# Nanobody edits at the surface of a bacterial acyl carrier protein

Target, a bacterial acyl carrier protein: MTVTANETFAADAVAAHLKQFIVDALFIDMEPAEITDDMLLGTDVGVDSLGFAELLAHLEDEYGISVTDGEFVPDNFATVGRIVALVGRKLAG

Starting nanobody, numbered sequentially along the chain: QVQLVESGGGLVQAGGSLRLSCAASRSISNIYLMGWYRQAPGKQRELVADITRGGDTIYADSVKGRFTIARDNAKNTAYLQMNSLKPEDTAVYYCNAIRGGNLFISLWGQGTQVTVSS

Modelled complex:
Amino acid sequence: MTVTANETFAADAVAAHLKQFIVDALFIDMEPAEITDDMLLGTDVGVDSLGFAELLAHLEDEYGISVTDGEFVPDNFATVGRIVALVGRKLAG
Amino acid sequence: QVQLVESGGGLVQAGGSLRLSCAASRSISNIYLMGWYRQAPGKQRELVADITRGGDTIYADSVKGRFTIARDNAKNTAYLQMNSLKPEDTAVYYCNAIRGGNLFISLWGQGTQVTVSS
Repeated sequence: MTVTANETFAADAVAAHLKQFIVDALFIDMEPAEITDDMLLGTDVGVDSLGFAELLAHLEDEYGISVTDGEFVPDNFATVGRIVALVGRKLAG
Repeated sequence: QVQLVESGGGLVQAGGSLRLSCAASRSISNIYLMGWYRQAPGKQRELVADITRGGDTIYADSVKGRFTIARDNAKNTAYLQMNSLKPEDTAVYYCNAIRGGNLFISLWGQGTQVTVSS
């Protein structure tokens, strides 16, 4: 069995999970694969303020992390790539 | 164990420039995020700039327009170009990397001193 580098990459797994969640749970009319890591979730993808709140709650539940008010800001939530960075920092400790 | 090694620090007059480099002590993969933090005596460590694997950058407000972060993904090396340096930029600058392999791991350098004289 060949294990690809991407199957062991936690960052890629989080990104893929987020894209699926955004499409399925936030009812975005896109395929998950159409969401790139650098697309703006608000303007390019169409996630609204309620969607970001649901995304925050999901991240806390799924990864067992606690996101502070200071962390729940546009710099950290603007793109899938930035959310993966936030999750990675929280899980790395 | 992989270590991050900073270089390029030193003493410079206000208005001058320095370029910091951060490289891993050996070849590593799966670096998702690289960045620079700084800490002045008696102050908390603060983010200066970071850059994702995809090239998305964030800068602290205090350095926007003066500092530029870049990375070479093939070499897993990050660079911080610091222009128009001010005495308040004086600090120890630390490189940080987040590996996103089978689990998330934070790597830190030991720091390089930057001193800006007036």

Every structure and outcome here comes from computation, and no affinity has been measured.

## CDR1 and CDR3 side chains

With N30S in place, the binder is predicted to underperform the starting design. N30, in CDR1, rests against the target's F9. Serine is still polar but shorter, so it may offer that aromatic ring less surface. The mutant cannot be placed reliably on the target, which leaves this an inference. The starting design remains the current lead.

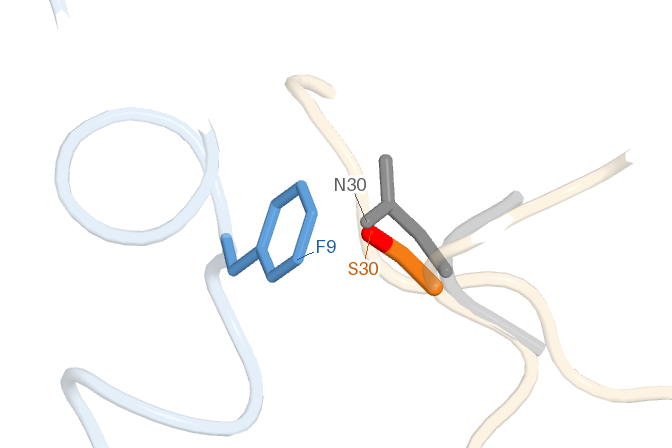
N30S beside target F9, with the mutant laid onto the earlier pose, the old side chain in gray, the new one in orange and target residues in blue. The close-ups each come from a single predicted structure, whose polar contacts are dashed; a bond that most other predictions lack is treated as absent in the text.

I98Y weakens predicted binding. I98, in CDR3, lies against the target's helical G88 and R89, where a compact hydrocarbon side chain can approach the glycine closely. Tyrosine's long, rigid ring may not fit the same space, although the mutant's pose is too uncertain to show a clash. I98 stays.

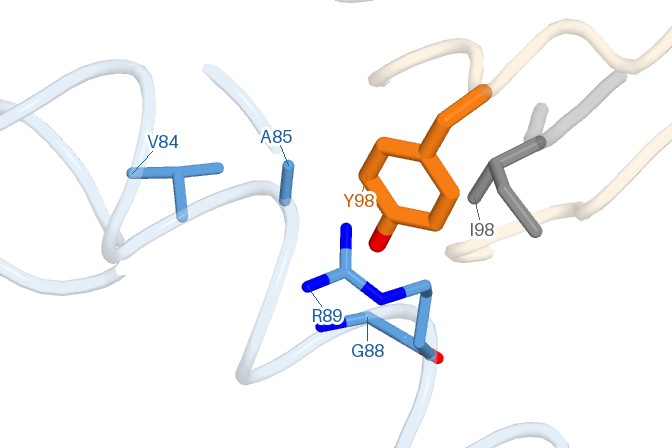
I98Y with target V84, A85, G88 and R89.

L33I makes the modelled binding weaker. L33, in CDR1, touches the target's A85 on the same helix. Isoleucine has the same size and hydrophobicity but branches nearer the backbone, so shape probably matters against this small alanine. No dependable pose emerges, and leucine is kept.

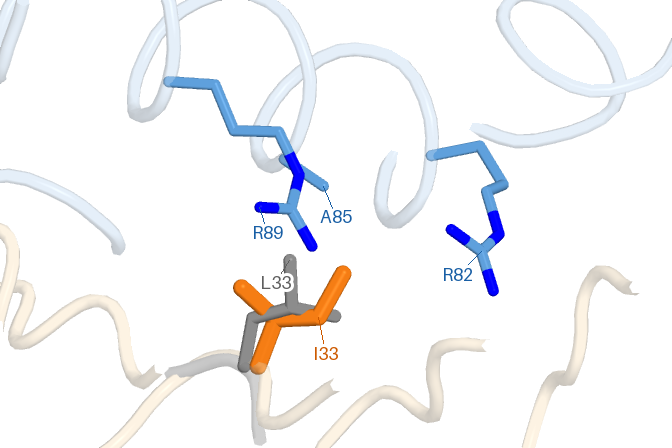
L33I with target R82, A85 and R89.

## CDR2 and the flanking loops

For D56S, the predicted binding outlook is strongly positive. D56, in CDR2, forms a salt bridge with the target's R82 and also hydrogen bonds to it through the backbone. S56 keeps the backbone bond and replaces the salt bridge with a neutral hydrogen bond. The binder's D50 already pairs with R82, so another carboxylate may add little while costing more to strip of water. This mutant becomes the current lead.

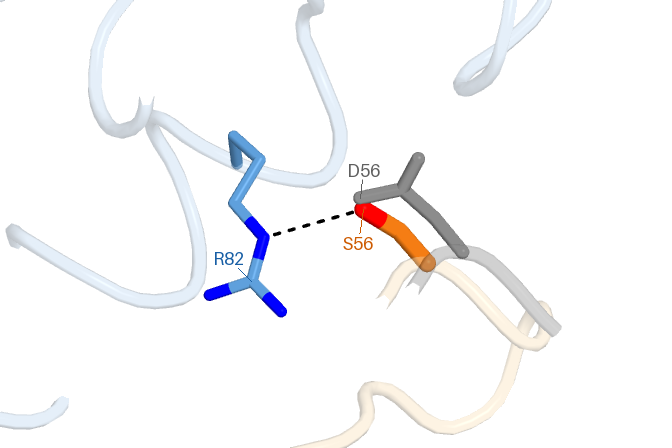
D56S with target R82.

The summary for N30T is a predicted setback. Where the binder's N30 meets target F9, threonine holds no consistent contact with the target. Like serine, it is shorter than asparagine and may simply fall short of the ring. The current lead keeps N30.

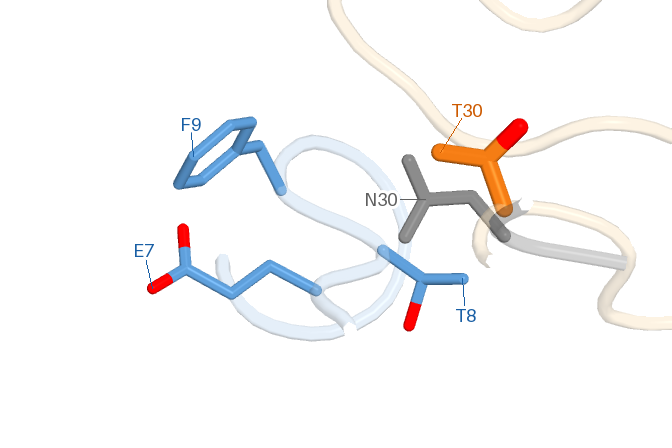
N30T with target E7, T8 and F9.

S56D+I58A+I105E is computed to be highly unfavorable against the target. In the current lead, S56 hydrogen bonds to target R82, its CDR2 neighbor I58 lies against target D75 and R82, and I105 in CDR3 grazes target A92. The mutant restores the less favored aspartate, trims a hydrophobic side chain and puts a charge near an alanine. Its pose is unresolved and the cost cannot be divided among the edits. None is carried forward.

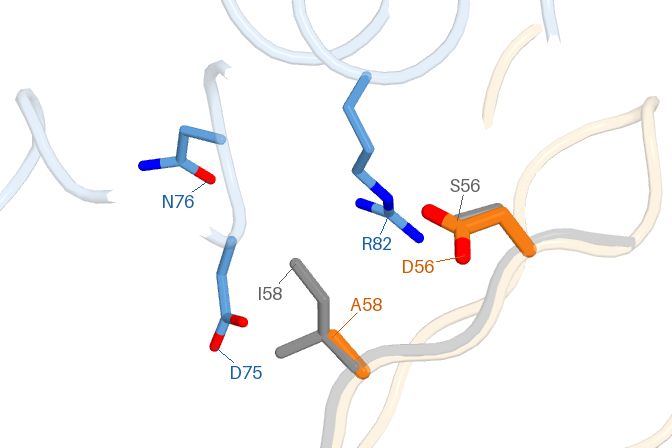
S56D+I58A with target D75, N76 and R82, the mutant laid onto the earlier pose.

With I51V+G100Y+S106P in place, the binder is expected to fall far below the current lead. I51 in CDR2 only brushes target R82, and S106 in CDR3 only brushes target A92. G100, also in CDR3, is more closely engaged, making backbone-to-backbone hydrogen bonds with target A10 and A11. A tyrosine could crowd that approach, and proline could reshape the loop. With no trustworthy pose and no edit isolated, neither explanation is established, and the set is dropped.

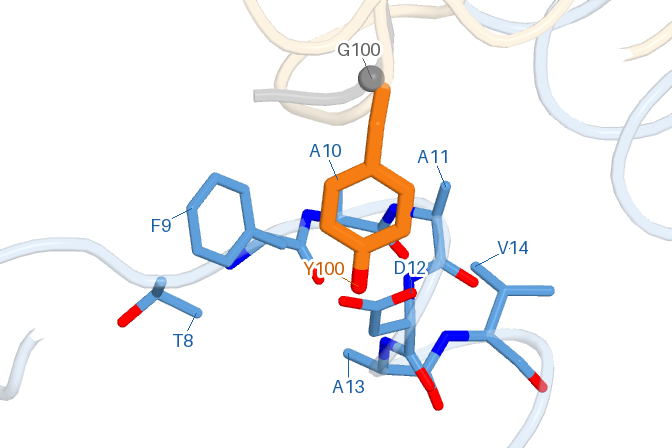
G100Y with the target stretch from T8 to V14, the mutant laid onto the earlier pose.

R53K weakens binding in the prediction. R53, in CDR2, forms a salt bridge with the target's D12, whereas K53 finds no lasting partner. Elsewhere, the binder's Y37 loses its contact with target R89, and its N96 loses a hydrogen bond to the same residue. Positive charge alone seems insufficient, perhaps because arginine's longer reach and broad guanidinium group suit this carboxylate better. R53 is retained.

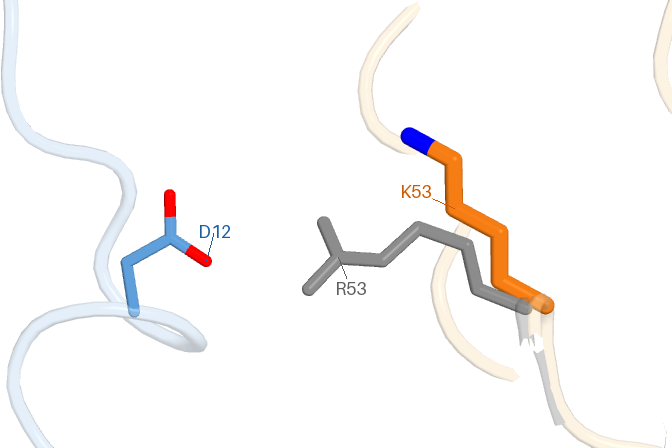
R53K with target D12.

I58A makes predicted binding much weaker. The binder's I58 covers target D75 and R82, which alanine can only skim. The binder's S56 gains packing against R82 and its K64 gains a salt bridge with D75, but Y37 and N96 again lose their contacts with target R89. The gains apparently do not compensate, suggesting that nonpolar bulk is useful even against charged residues. This edit alone would be enough to explain the loss with S56D+I58A+I105E. I58 stays.

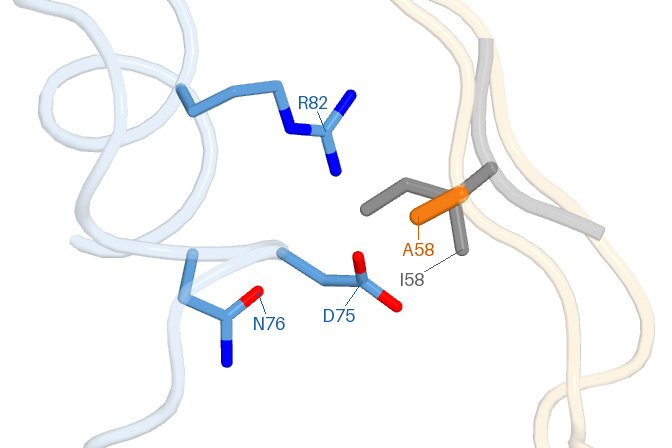
I58A with target D75, N76 and R82.

For I58R, the computed binding outlook is strongly negative. Arginine might seem a natural partner for target D75, but it would also sit beside the positive R82. The modelled binder adopts a different pose, in which R58 contacts target A16 and H17 and hydrogen bonds to the histidine. Together with the alanine result, this suggests that the original site needs a side chain both substantial and uncharged. The current lead is unchanged.

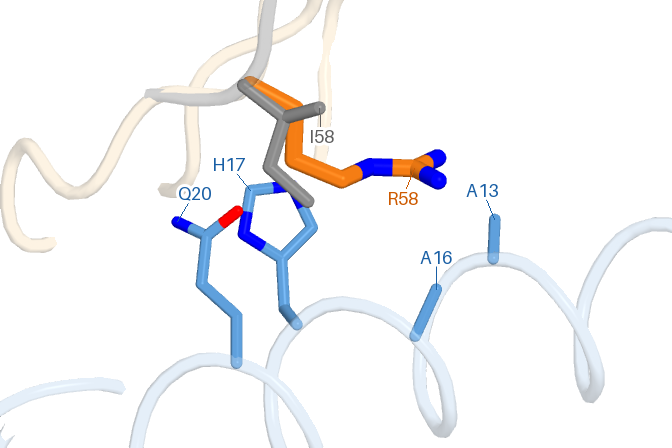
I58R with target A13, A16, H17 and Q20, the old binder laid onto the new pose.

## The loops facing target F9, A10 and A11

The summary for N30V is a large predicted setback. Valine gives the binder a nonpolar side chain where N30 meets target F9, but the mutant has no well-defined placement. Hydrophobicity alone does not appear to satisfy this position. Serine, threonine and valine each lose as single edits, so asparagine's length or its amide may help in this version of the loop. The edit is dropped.

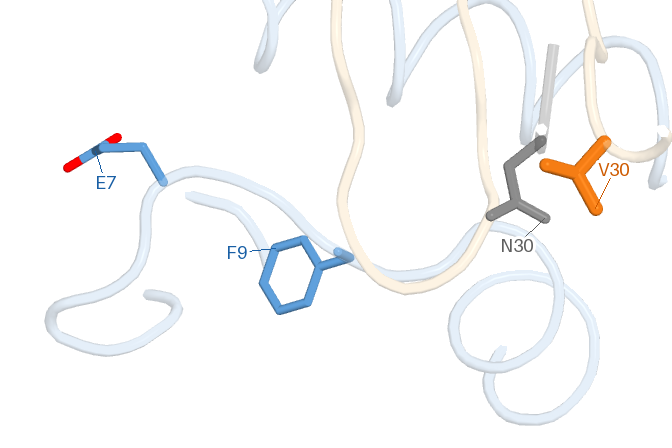
N30V with target E7 and F9.

F104V is predicted to be highly unfavorable against the target. F104, in CDR3, nestles among target A10, A11, V14, G88, L91 and A92, a nonpolar patch spanning both contacted helices. Valine is hydrophobic too, but probably much too small to fill the space occupied by the ring. The mutant's position on the target becomes uncertain, and F104 is kept.

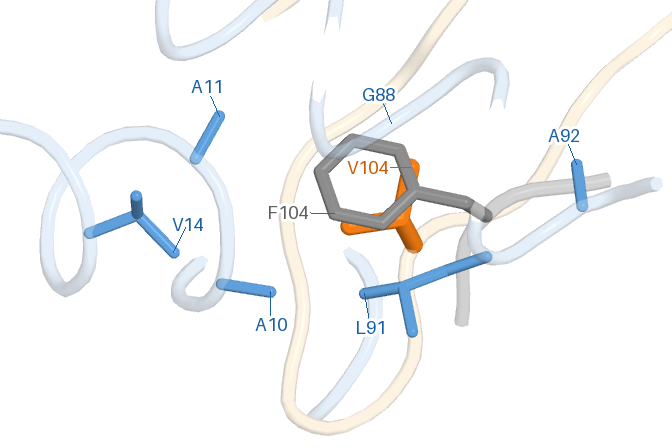
F104V with target A10, A11, V14, G88, L91 and A92.

With S27R+N30S+G100S in place, the binder is predicted to outperform the current lead. In CDR1, position 27 has no persistent target contact before or after, and S30 gives up the contact with target F9. In CDR3, the glycine's backbone bonds to target A10 and A11 give way to a hydrogen bond from S100 to the backbone of A11. The binder's Y32 also loses its packing against target G81.

Serine may be small enough to preserve the close approach at position 100 while adding a hydroxyl, but no edit can be credited individually. N30S loses alone in the starting design, so either its effect depends on context or the other edits outweigh it. All three are carried into the current lead.

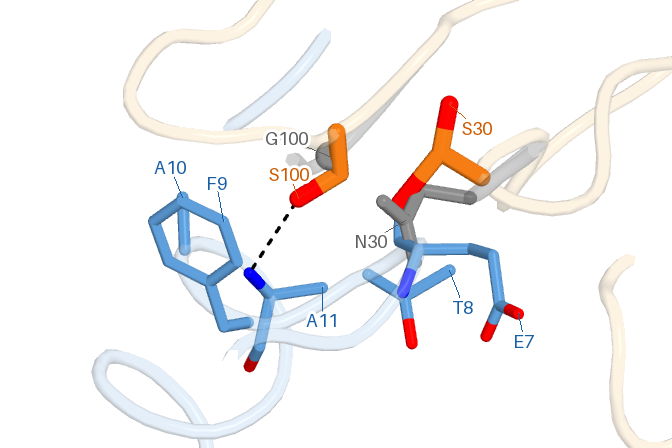
G100S+N30S with target E7, T8, F9, A10 and A11.

## The R82 face and the interface rim

S30F+I51Y+S56K greatly weakens modelled binding. In the current lead, S30 has no regular target partner, I51 just reaches target R82, and S56 hydrogen bonds to that arginine. Lysine puts a like charge beside R82, while the new aromatic rings demand extra room. Repulsion and crowding are both plausible, but the pose is too uncertain to distinguish them. These edits are discarded.

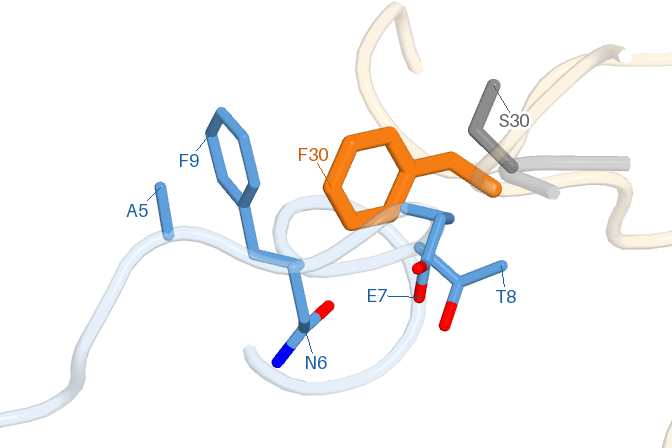
S30F with target A5, N6, E7, T8 and F9, the mutant laid onto the earlier pose.

D50V+T52V+I58M makes the expected binding far weaker. All three edits fall in CDR2. In the current lead, D50 forms salt bridges with target R82 and R89, T52 lightly contacts target G81, R82 and A85, and I58 lies against target D75 and R82. Valine cannot replace the charge pairing of D50, which is a likely cost, though the lost hydroxyl at 52 and the more flexible methionine at 58 may also contribute. No reliable complex is obtained, and the current lead stands.

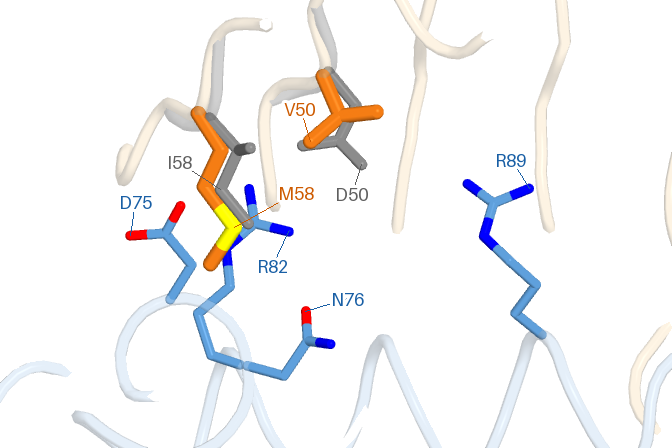
I58M+D50V with target D75, N76, R82 and R89, the mutant laid onto the earlier pose.

For L103Q, the predicted binding outlook is positive. Position 103, in CDR3, only grazes target A10 as either leucine or glutamine, and the binder's Y37 loses a hydrogen bond to target R89. The contacts do not explain the gain, though a polar amide may suit this peripheral position better than leucine. The mutant becomes the current lead.

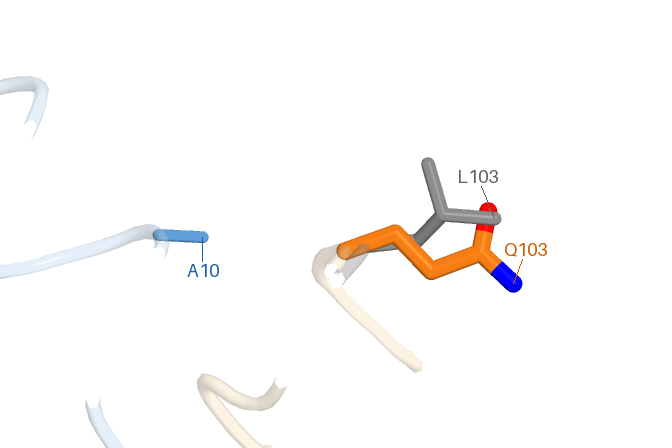
L103Q with target A10.

## What this target wants from a binder

The best design overall carries S27R+N30S+D56S+G100S+L103Q. It is predicted to bind far better than the starting design, and its interface is modelled with confidence.

Final sequence: QVQLVESGGGLVQAGGSLRLSCAASRRISSIYLMGWYRQAPGKQRELVADITRGGSTIYADSVKGRFTIARDNAKNTAYLQMNSLKPEDTAVYYCNAIRSGNQFISLWGQGTQVTVSS

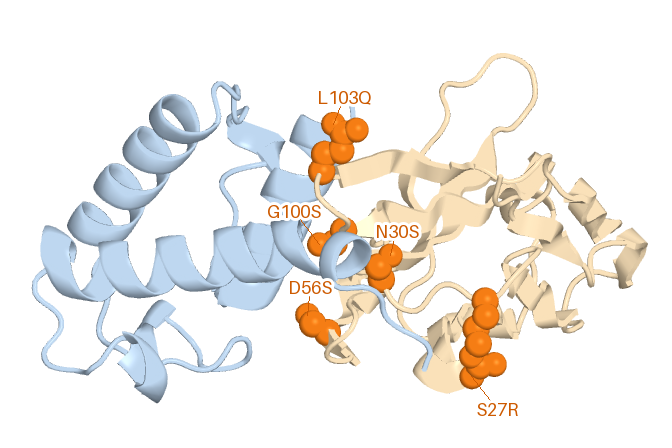
The whole final complex, with the target in pale blue, the binder in pale orange and side chains that differ from the start as orange spheres.

The predictions favor closely fitted nonpolar side chains on the target's helices. The binder needs a large ring at F104 for the patch around target V14 and L91, compact I98 against G88 and R89, and L33 against A85 and R89. The binder's Y32, never edited, adds contact with target A11, V84 and A85 and a hydrogen bond to the backbone of G81.

Around the target's charges, the predictions favor specific partners. The binder's D50 pairs with R82 and R89, and its R53 pairs with D12. Neutral S56 hydrogen bonds to R82, while I58 supplies nonpolar bulk over D75 and R82.

Near the start of the target chain, the favored design uses small residues that can approach the backbone. In the final model, the binder's S100 hydrogen bonds to the backbone of target F9 and A11, its G101 bonds to that of A10, and its S30 touches T8. A polar residue is preferred at binder position 103, on the rim.

The predictions argue against shrinking F104 or I58, putting arginine at 58 or tyrosine at 98, returning aspartate to 56, or replacing N30 on its own with a shorter residue. Even conservative edits such as L33I and R53K are disfavored, suggesting that this surface asks for the right shape and reach as well as the right chemistry.